The target was an archaeal PaREP1/PaREP8 family protein from unclassified Candidatus Bathyarchaeota.

Target sequence: MKRENILENITSAINYLEESMKALVEKNQKEVIRSVWRASADLEHALFLFSLMHQDENPSASWKLSPSAKQFEVGPTLVEAQDLLKEAKDSFEAQNFHEAHKKAWMARGYLLRVHDFFEKMWRKEGKTSS

Starting minibinder sequence: SKKKIEKLEENLGKVLARILDYIVVAADYIDEKQEKVIKKLKKLLKKKNFKKFIKILKKLLKKLDVPDVEEIEEKLDFYEEFVEILEKLIQ

Predicted starting complex, target first:
Amino acid sequence: MKRENILENITSAINYLEESMKALVEKNQKEVIRSVWRASADLEHALFLFSLMHQDENPSASWKLSPSAKQFEVGPTLVEAQDLLKEAKDSFEAQNFHEAHKKAWMARGYLLRVHDFFEKMWRKEGKTSS
Amino acid sequence: SKKKIEKLEENLGKVLARILDYIVVAADYIDEKQEKVIKKLKKLLKKKNFKKFIKILKKLLKKLDVPDVEEIEEKLDFYEEFVEILEKLIQ
């Protein structure tokens, strides 16, 4: 059985978010979406592993994201998510596992906002055809 | 406990649903056959048939043009083993 540790997945997500920001600067939207997808998958796995370690019953009950800005922007949202993951990594290395979990959970929240933006764009473009 | 097992099952279902959603958005093109597979995957999640969901999702991933599929396949292998553990705990 292969097991991925929390720290490895957080680090990988940080790296994919760096790639997504570079792709955004280069205006390569396809690569932004793909890099964000991989960061999101890594983060989901890390959060699942956190849930196994802590057995937190309801982390979202006390954990809140900042209100959305009036105008959603992908770049600033990716920066916020990556900064939170860097903080989660630092907290994890300091063995502050509760804070690490909270920061990772918050980062996923920002990535879900990015995903929702891409999903709305996908529906407007009609990716499916016969 | 029974409550802890139900929470783990719920969390796994959410993770699998999100992974499917991410893959759908990341794919460049989804043909009609793949769209039917995605609909079947969503039904399997509603029925909590995670074992069949993972099996079919692995097959779908091989047909989609997404990079680094091996990393997601490793995570799916972990979840597949976890499902087997959950099934034993429920019995």

All structures and effects described here were predicted rather than measured, and real binding may differ.

## Variant 1: N11K + F78Y

In the starting design, the initial template, Asn11 of the first helix rested on target Phe48, and Phe78 of the fourth helix on target His45, Phe48 and Leu49. When N11K + F78Y was introduced, predicted binding was weakened. Both new side chains kept these partners, and Lys11 also reached target Ser51, so the contacts offered no clear explanation.

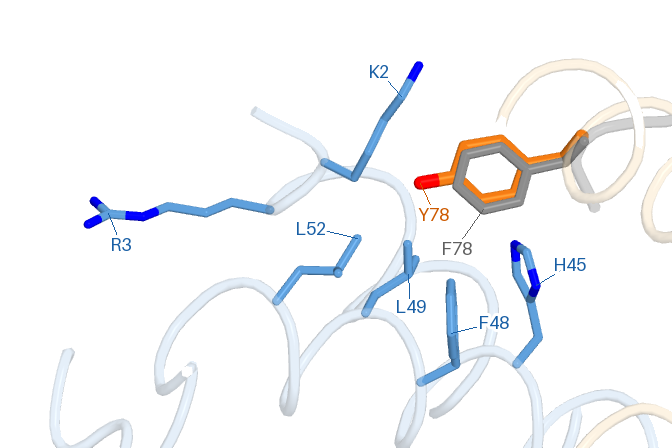
F78Y near target His45, Phe48 and Leu49, with the old side chain gray, the new one orange and target residues blue. Only one of the repeated predictions is pictured each time, with dashes for its possible hydrogen bonds; only those that persist from model to model count as bonds in the text.

## Variant 2: Y22L + E35P

The next variant carried Y22L + E35P. Binder Tyr22, in the first helix, lay against target Trp37, Ser40, Glu44, Leu112 and His115, hydrogen-bonding to Glu44; Glu35, in the second, touched target Thr128. Computed affinity was lowered relative to the template. Leu22 lost target Glu44 and Leu112, and Pro35 made no stable contact. Either the smaller side chain or a proline-strained helix could have been responsible.

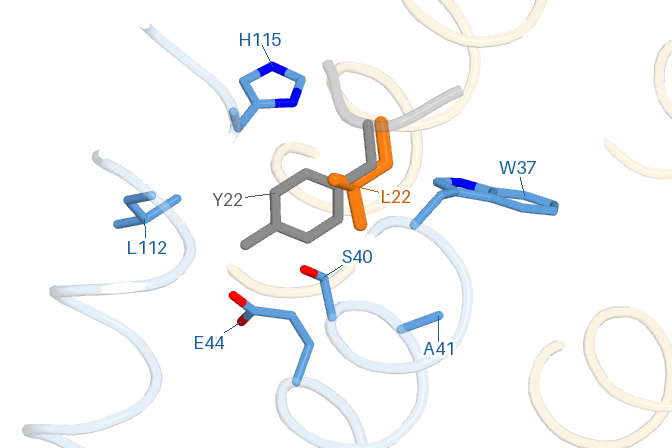
Y22L among target Trp37, Ser40, Glu44, Leu112 and His115.

## Variant 3: D21E + V24I

In the binder's first helix, Asp21 grazed target His115 and Val24 leaned on target Trp122. With D21E + V24I, the binder's modelled hold was essentially unchanged. Glu21 approached the like-charged target Glu119, and Ile24 only brushed Trp122, suggesting that these positions contributed little. The template was retained.

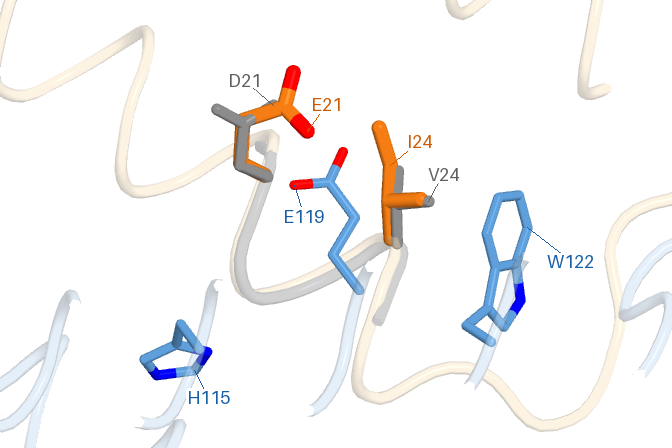
D21E + V24I beside target His115, Glu119 and Trp122.

## Variant 4: Y22L + E32L

Y22L + E32L replaced the binder tyrosine spanning target Trp37, Glu44 and their neighbours, along with a second-helix glutamate that skimmed target Ser129. The pair made a poorer predicted binder than the template. Leu22 again lost target Glu44 and Leu112, while Leu32 found no lasting partner. The repeated result implicated the loss of tyrosine, although Y22L was not tested alone.

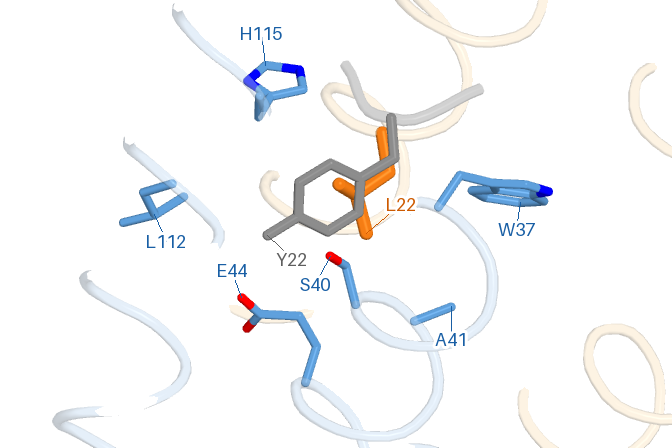
Y22L with target Trp37, Ser40, Glu44, Leu112 and His115.

## Variant 5: D28Q + Y79D

Binder Asp28, in a loop, formed a salt bridge with target Lys30. Tyr79, in the fourth helix, packed against target His45 and Phe48 and hydrogen-bonded to His45. Carrying D28Q + Y79D, the binder was expected to bind far less readily. It adopted a different pose, in which Gln28 had no steady partner and Asp79 kept only the hydrogen bond. The missing aromatic ring was a plausible cause, but so was the missing salt bridge.

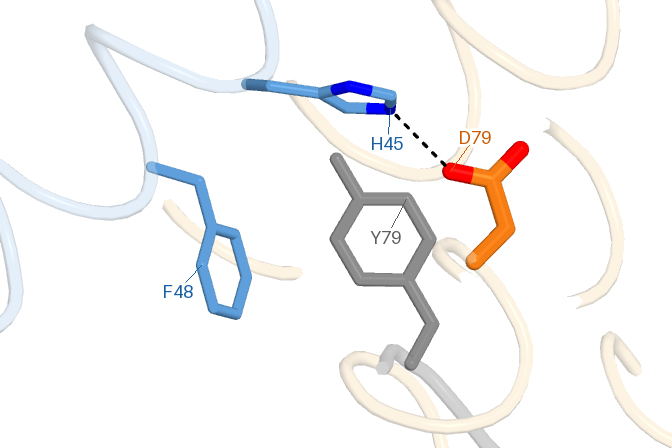
Y79D next to target His45 and Phe48.

## Variant 6: V24I

Binder Val24 sat against target Trp122. When V24I alone was introduced into the template, predicted binding was left essentially unchanged. Ile24 packed on the same tryptophan, and its extra carbon apparently added nothing useful.

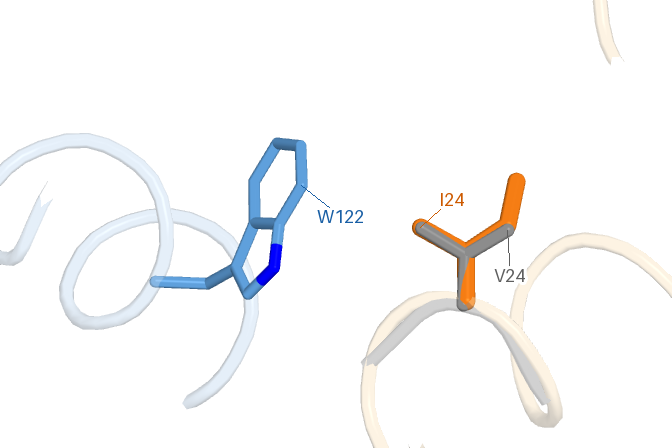
V24I beside target Trp122.

## Variant 7: K75L + Y79P

K75L + Y79P altered two fourth-helix residues: Lys75, which paired with target Asp42 and touched His45, and Tyr79, which engaged target His45 and Phe48. Computed affinity was sharply lowered. No reliable pose emerged, so new contacts could not be assigned. Removing a charge pair and an aromatic ring while placing proline in a helix probably undermined this binding face.

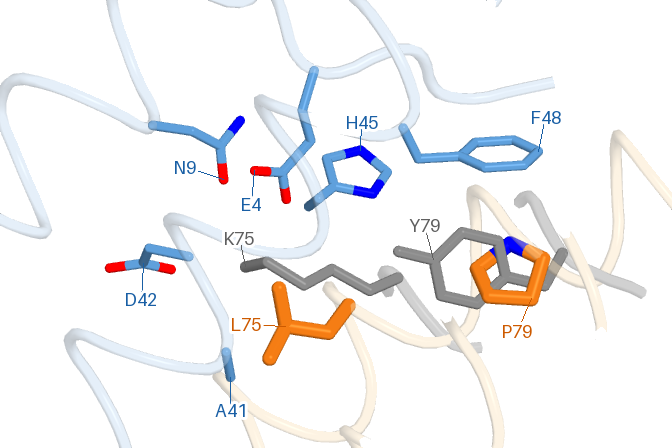
K75L + Y79P, laid onto the template's pose, near target Asp42, His45 and Phe48.

## Variant 8: E32R

Binder Glu32 had only glancing contact with target Ser129. With E32R, the modelled hold stayed about the same. Arg32 made no persistent contact, which probably explained why reversing the charge mattered so little.

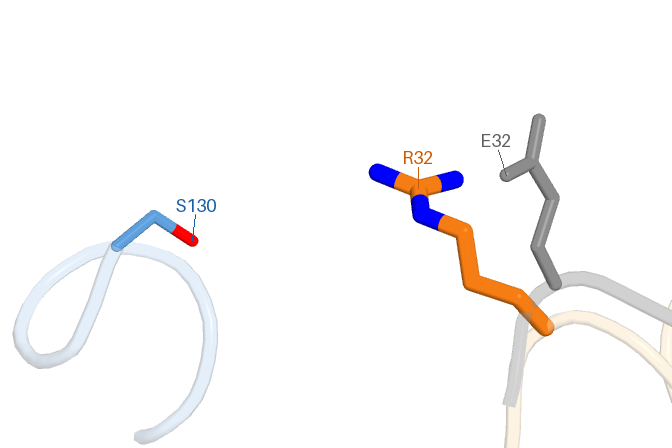
E32R near target Ser130.

## Variant 9: F78V

Binder Phe78 covered target His45, Phe48 and Leu49. Relative to the template, F78V gave a roughly equivalent predicted binder. Val78 touched only His45, while binder Asn11 gained a hydrogen bond to target Ser51 that may have offset the lost packing.

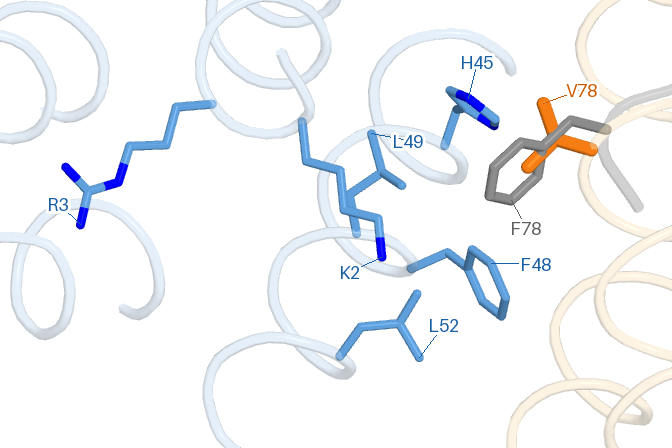
F78V facing target His45, Phe48 and Leu49.

## Variant 10: F78Y

F78Y added a hydroxyl to the binder ring lying on target His45, Phe48 and Leu49. The variant was expected to bind much as before. Tyr78 preserved that packing and also reached target Met1. This tolerance suggested that the loss in variant 1 came from N11K, alone or in combination.

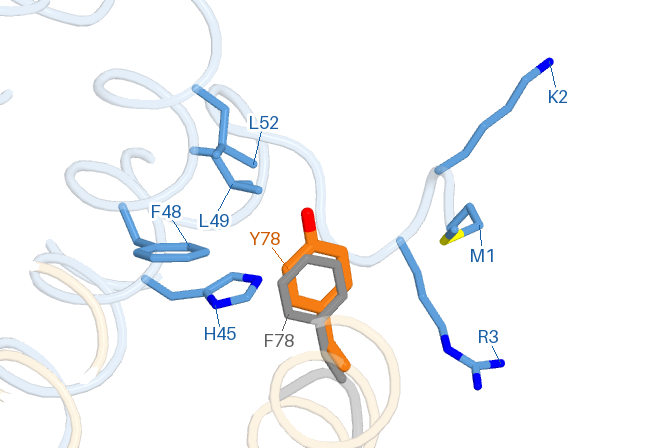
F78Y with target Met1, His45, Phe48 and Leu49.

## Variant 11: F78L

The template still presented Phe78 to target His45, Phe48 and Leu49. When F78L was introduced, predicted binding was greatly weakened. Leu78 kept only His45, the pose shifted, and binder Leu12 and Val15 left target Phe48. Because the smaller valine had been tolerated, size alone could not explain this; the rearrangement may have mattered more.

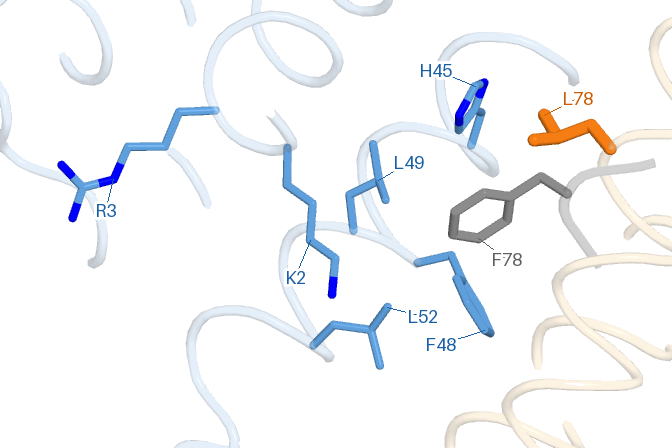
F78L facing target His45, Phe48 and Leu49.

## Variant 12: N11Q + F82M

Binder Asn11 and Phe82 both touched target Phe48, and Phe82, in the fourth helix, also met target Leu52. For N11Q + F82M, computed affinity was raised, and this variant became the template. Gln11 stayed on Phe48 and hydrogen-bonded to target Ser51, while Met82 kept Phe48. The pose shifted, bringing binder Leu8 onto Phe48 and breaking the hydrogen bond from binder Tyr22 to target Glu44. A longer neutral amide and a flexible hydrophobic side chain may have seated the helices better, but their contributions could not be separated.

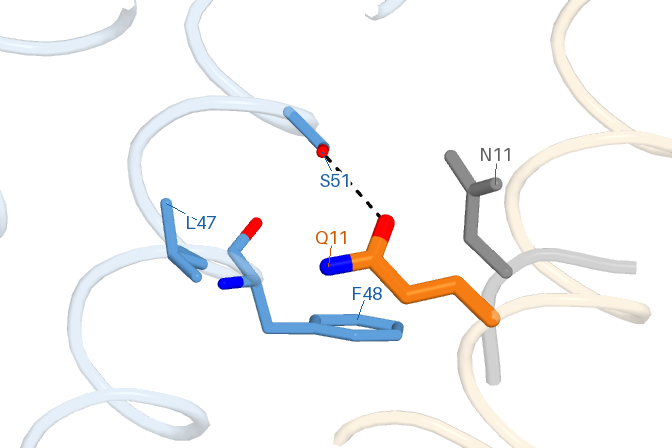
N11Q near target Leu47, Phe48 and Ser51.

## Variant 13: Y22F + K75V

In the new template, Tyr22 rested on target Trp37. Lys75 hydrogen-bonded to target Asn9 and His45, packed on Ala41 and formed a salt bridge with Asp42. With Y22F + K75V, the modelled hold loosened greatly. In a shifted pose, Phe22 kept Trp37 and added target Ile33, whereas Val75 touched only Trp37 and Ala41. The loss of the lysine's polar network was the likelier cause.

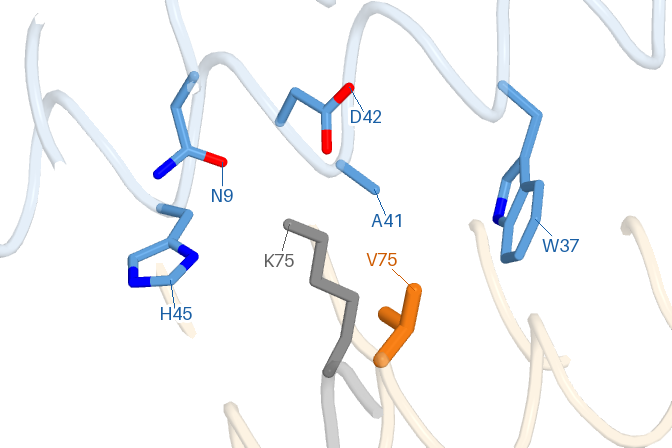
K75V among target Asn9, Trp37, Ala41, Asp42 and His45.

## Variant 14: E35F

By this stage, binder Glu35 had no stable contact with the target. E35F made a better predicted binder and was carried into the template. Phe35 made no stable contact either, but the pose shifted: binder Lys14 met target Glu44, Val15 met His45, and Arg18 met Ala41. Binder Arg18 also gave up its salt bridge with Glu44 and moved away from the like-charged target Arg108. Any benefit was presumably indirect.

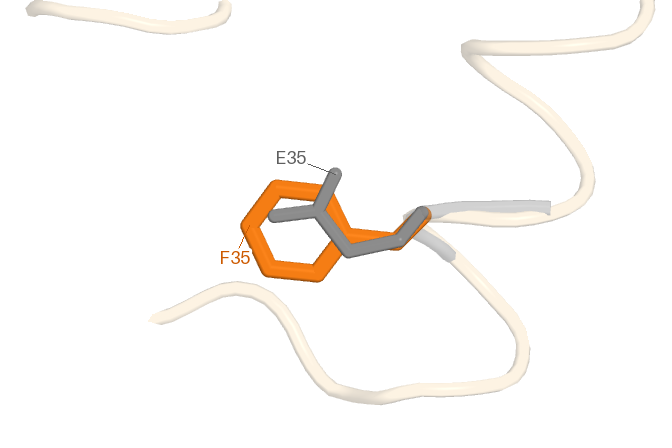
E35F, with the old binder laid onto the new pose and no target residue close enough to draw.

## Variant 15: F78W + M82I

In this template, Phe78 lay on target His45, Phe48 and Leu49, and Met82 on target Phe48 and Leu52. Bearing F78W + M82I, the binder was expected to bind much less readily. Trp78 kept the same partners, but Ile82 lost Leu52, and binder Lys14 and Val15 lost target Glu44 and His45, respectively. The bulkier ring or the branched isoleucine may have disturbed the seating of the helices.

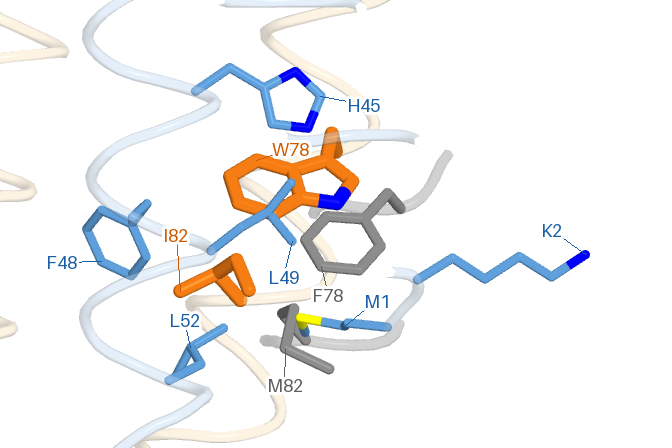
F78W + M82I against target His45, Phe48, Leu49 and Leu52.

## Variant 16: D21Y

Binder Asp21 now lightly touched target Trp37. When D21Y was introduced into the template, predicted binding was weakened. Tyr21 packed on target Glu119, but the pose shifted and binder Lys14 and Val15 again lost their contacts with target Glu44 and His45. The large ring seemed to gain a peripheral contact at the expense of central ones.

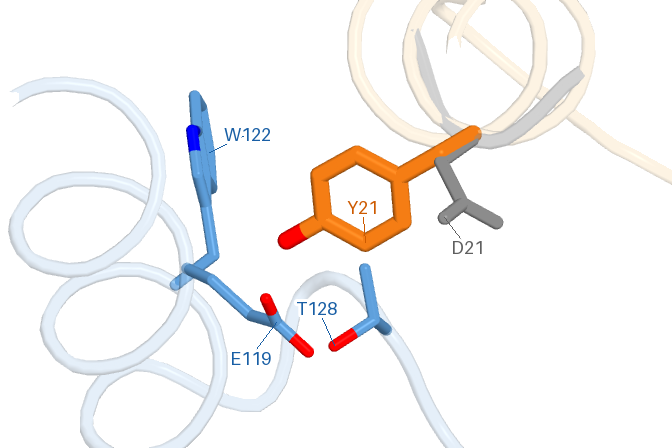
D21Y near target Glu119, Trp122 and Thr128, with the old binder laid onto the new pose.

## Variant 17: E71D + K75N

E71D + K75N shortened two fourth-helix side chains. Binder Glu71 had formed a salt bridge with target Arg38, and Lys75 had engaged target Asn9, Asp42 and His45. Computed affinity was markedly lowered. The pose moved, Asp71 merely packed against Arg38, and Asn75 scarcely reached target Ala41. Both salt bridges were gone, suggesting that reach mattered here as well as charge.

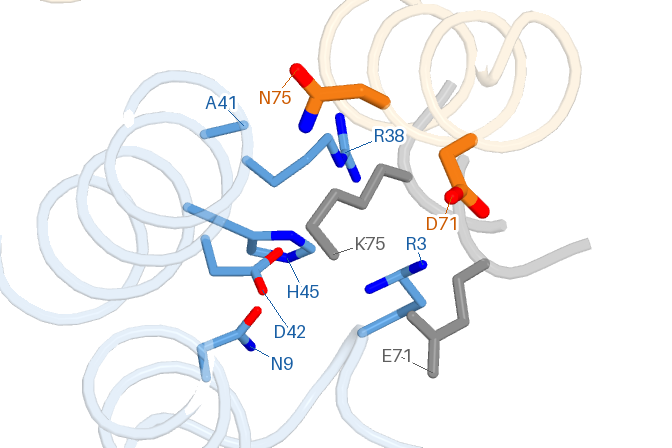
E71D + K75N near target Asn9, Arg38, Ala41, Asp42 and His45.

## Variant 18: V15T + Y22V

Binder Val15 packed against target Glu44 and His45, and Tyr22 against target Trp37 and Arg38. With V15T + Y22V, the modelled hold loosened substantially. In a shifted pose, Thr15 kept only Glu44 and Val22 only Trp37. Added polarity at one position and a missing ring at the other probably eroded the packing of the first helix.

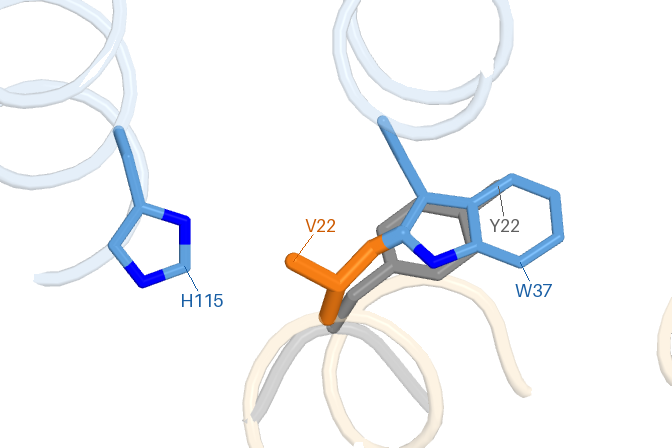
Y22V near target Trp37 and His115, with the old binder laid onto the new pose.

## Variant 19: F78E

Binder Phe78 remained on target His45, Phe48 and Leu49. Relative to the template, F78E made a far poorer predicted binder. The pose shifted, and Glu78 kept only His45 while lying close to target Asp42. A carboxylate was probably ill suited both to the hydrophobic patch and to this acidic neighbour.

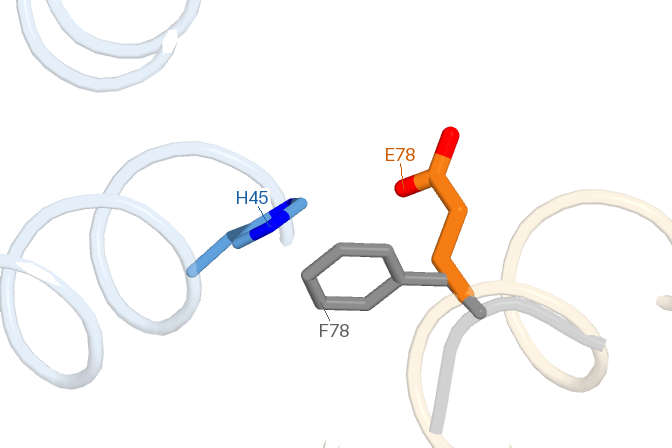
F78E beside target His45, with the old binder laid onto the new pose.

## The resulting design

The best design was variant 14, which carried N11Q + E35F + F82M. It had a confidently modelled interface and was predicted to bind far better than the starting design.

Final sequence: SKKKIEKLEEQLGKVLARILDYIVVAADYIDEKQFKVIKKLKKLLKKKNFKKFIKILKKLLKKLDVPDVEEIEEKLDFYEEMVEILEKLIQ

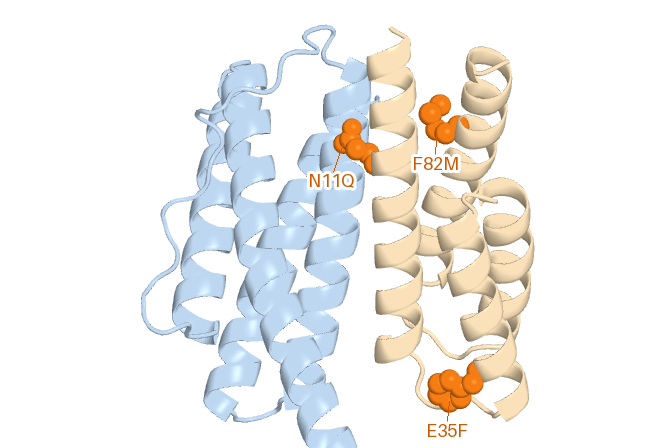
The final complex, with the target pale blue, the binder pale orange and the side chains that differ from the start as orange spheres.

The predictions favored a binder whose first and fourth helices covered the target surface from Trp37 to Leu52. The hydrophobic patch of target Phe48, Leu49 and Leu52, with His45 beside it, was served by binder Leu8, Phe78, Tyr79 and Met82. Position 78 accepted phenylalanine or tyrosine and, less explicably, valine, whereas leucine, glutamate and the F78W + M82I pair fared badly. At the edge of the patch, the neutral Gln11, introduced with Met82, hydrogen-bonded to target Ser51. Farther along, the models favored keeping Val15 against target Glu44 and His45, and Tyr22 against Trp37.

The target's charged residues appeared to call for long, complementary side chains: binder Lys75 for Asp42 and Glu71 for Arg38, supported by binder Asp68. Every variant that replaced binder Tyr22, Lys75 or Tyr79 lost predicted affinity, although each also carried a second substitution. The predictions likewise argued against a bulky ring at binder position 21 and gave no support to helical prolines. Positions 24 and 32 tolerated the changes tried singly, and phenylalanine was favored at position 35 without any steady contact with the target.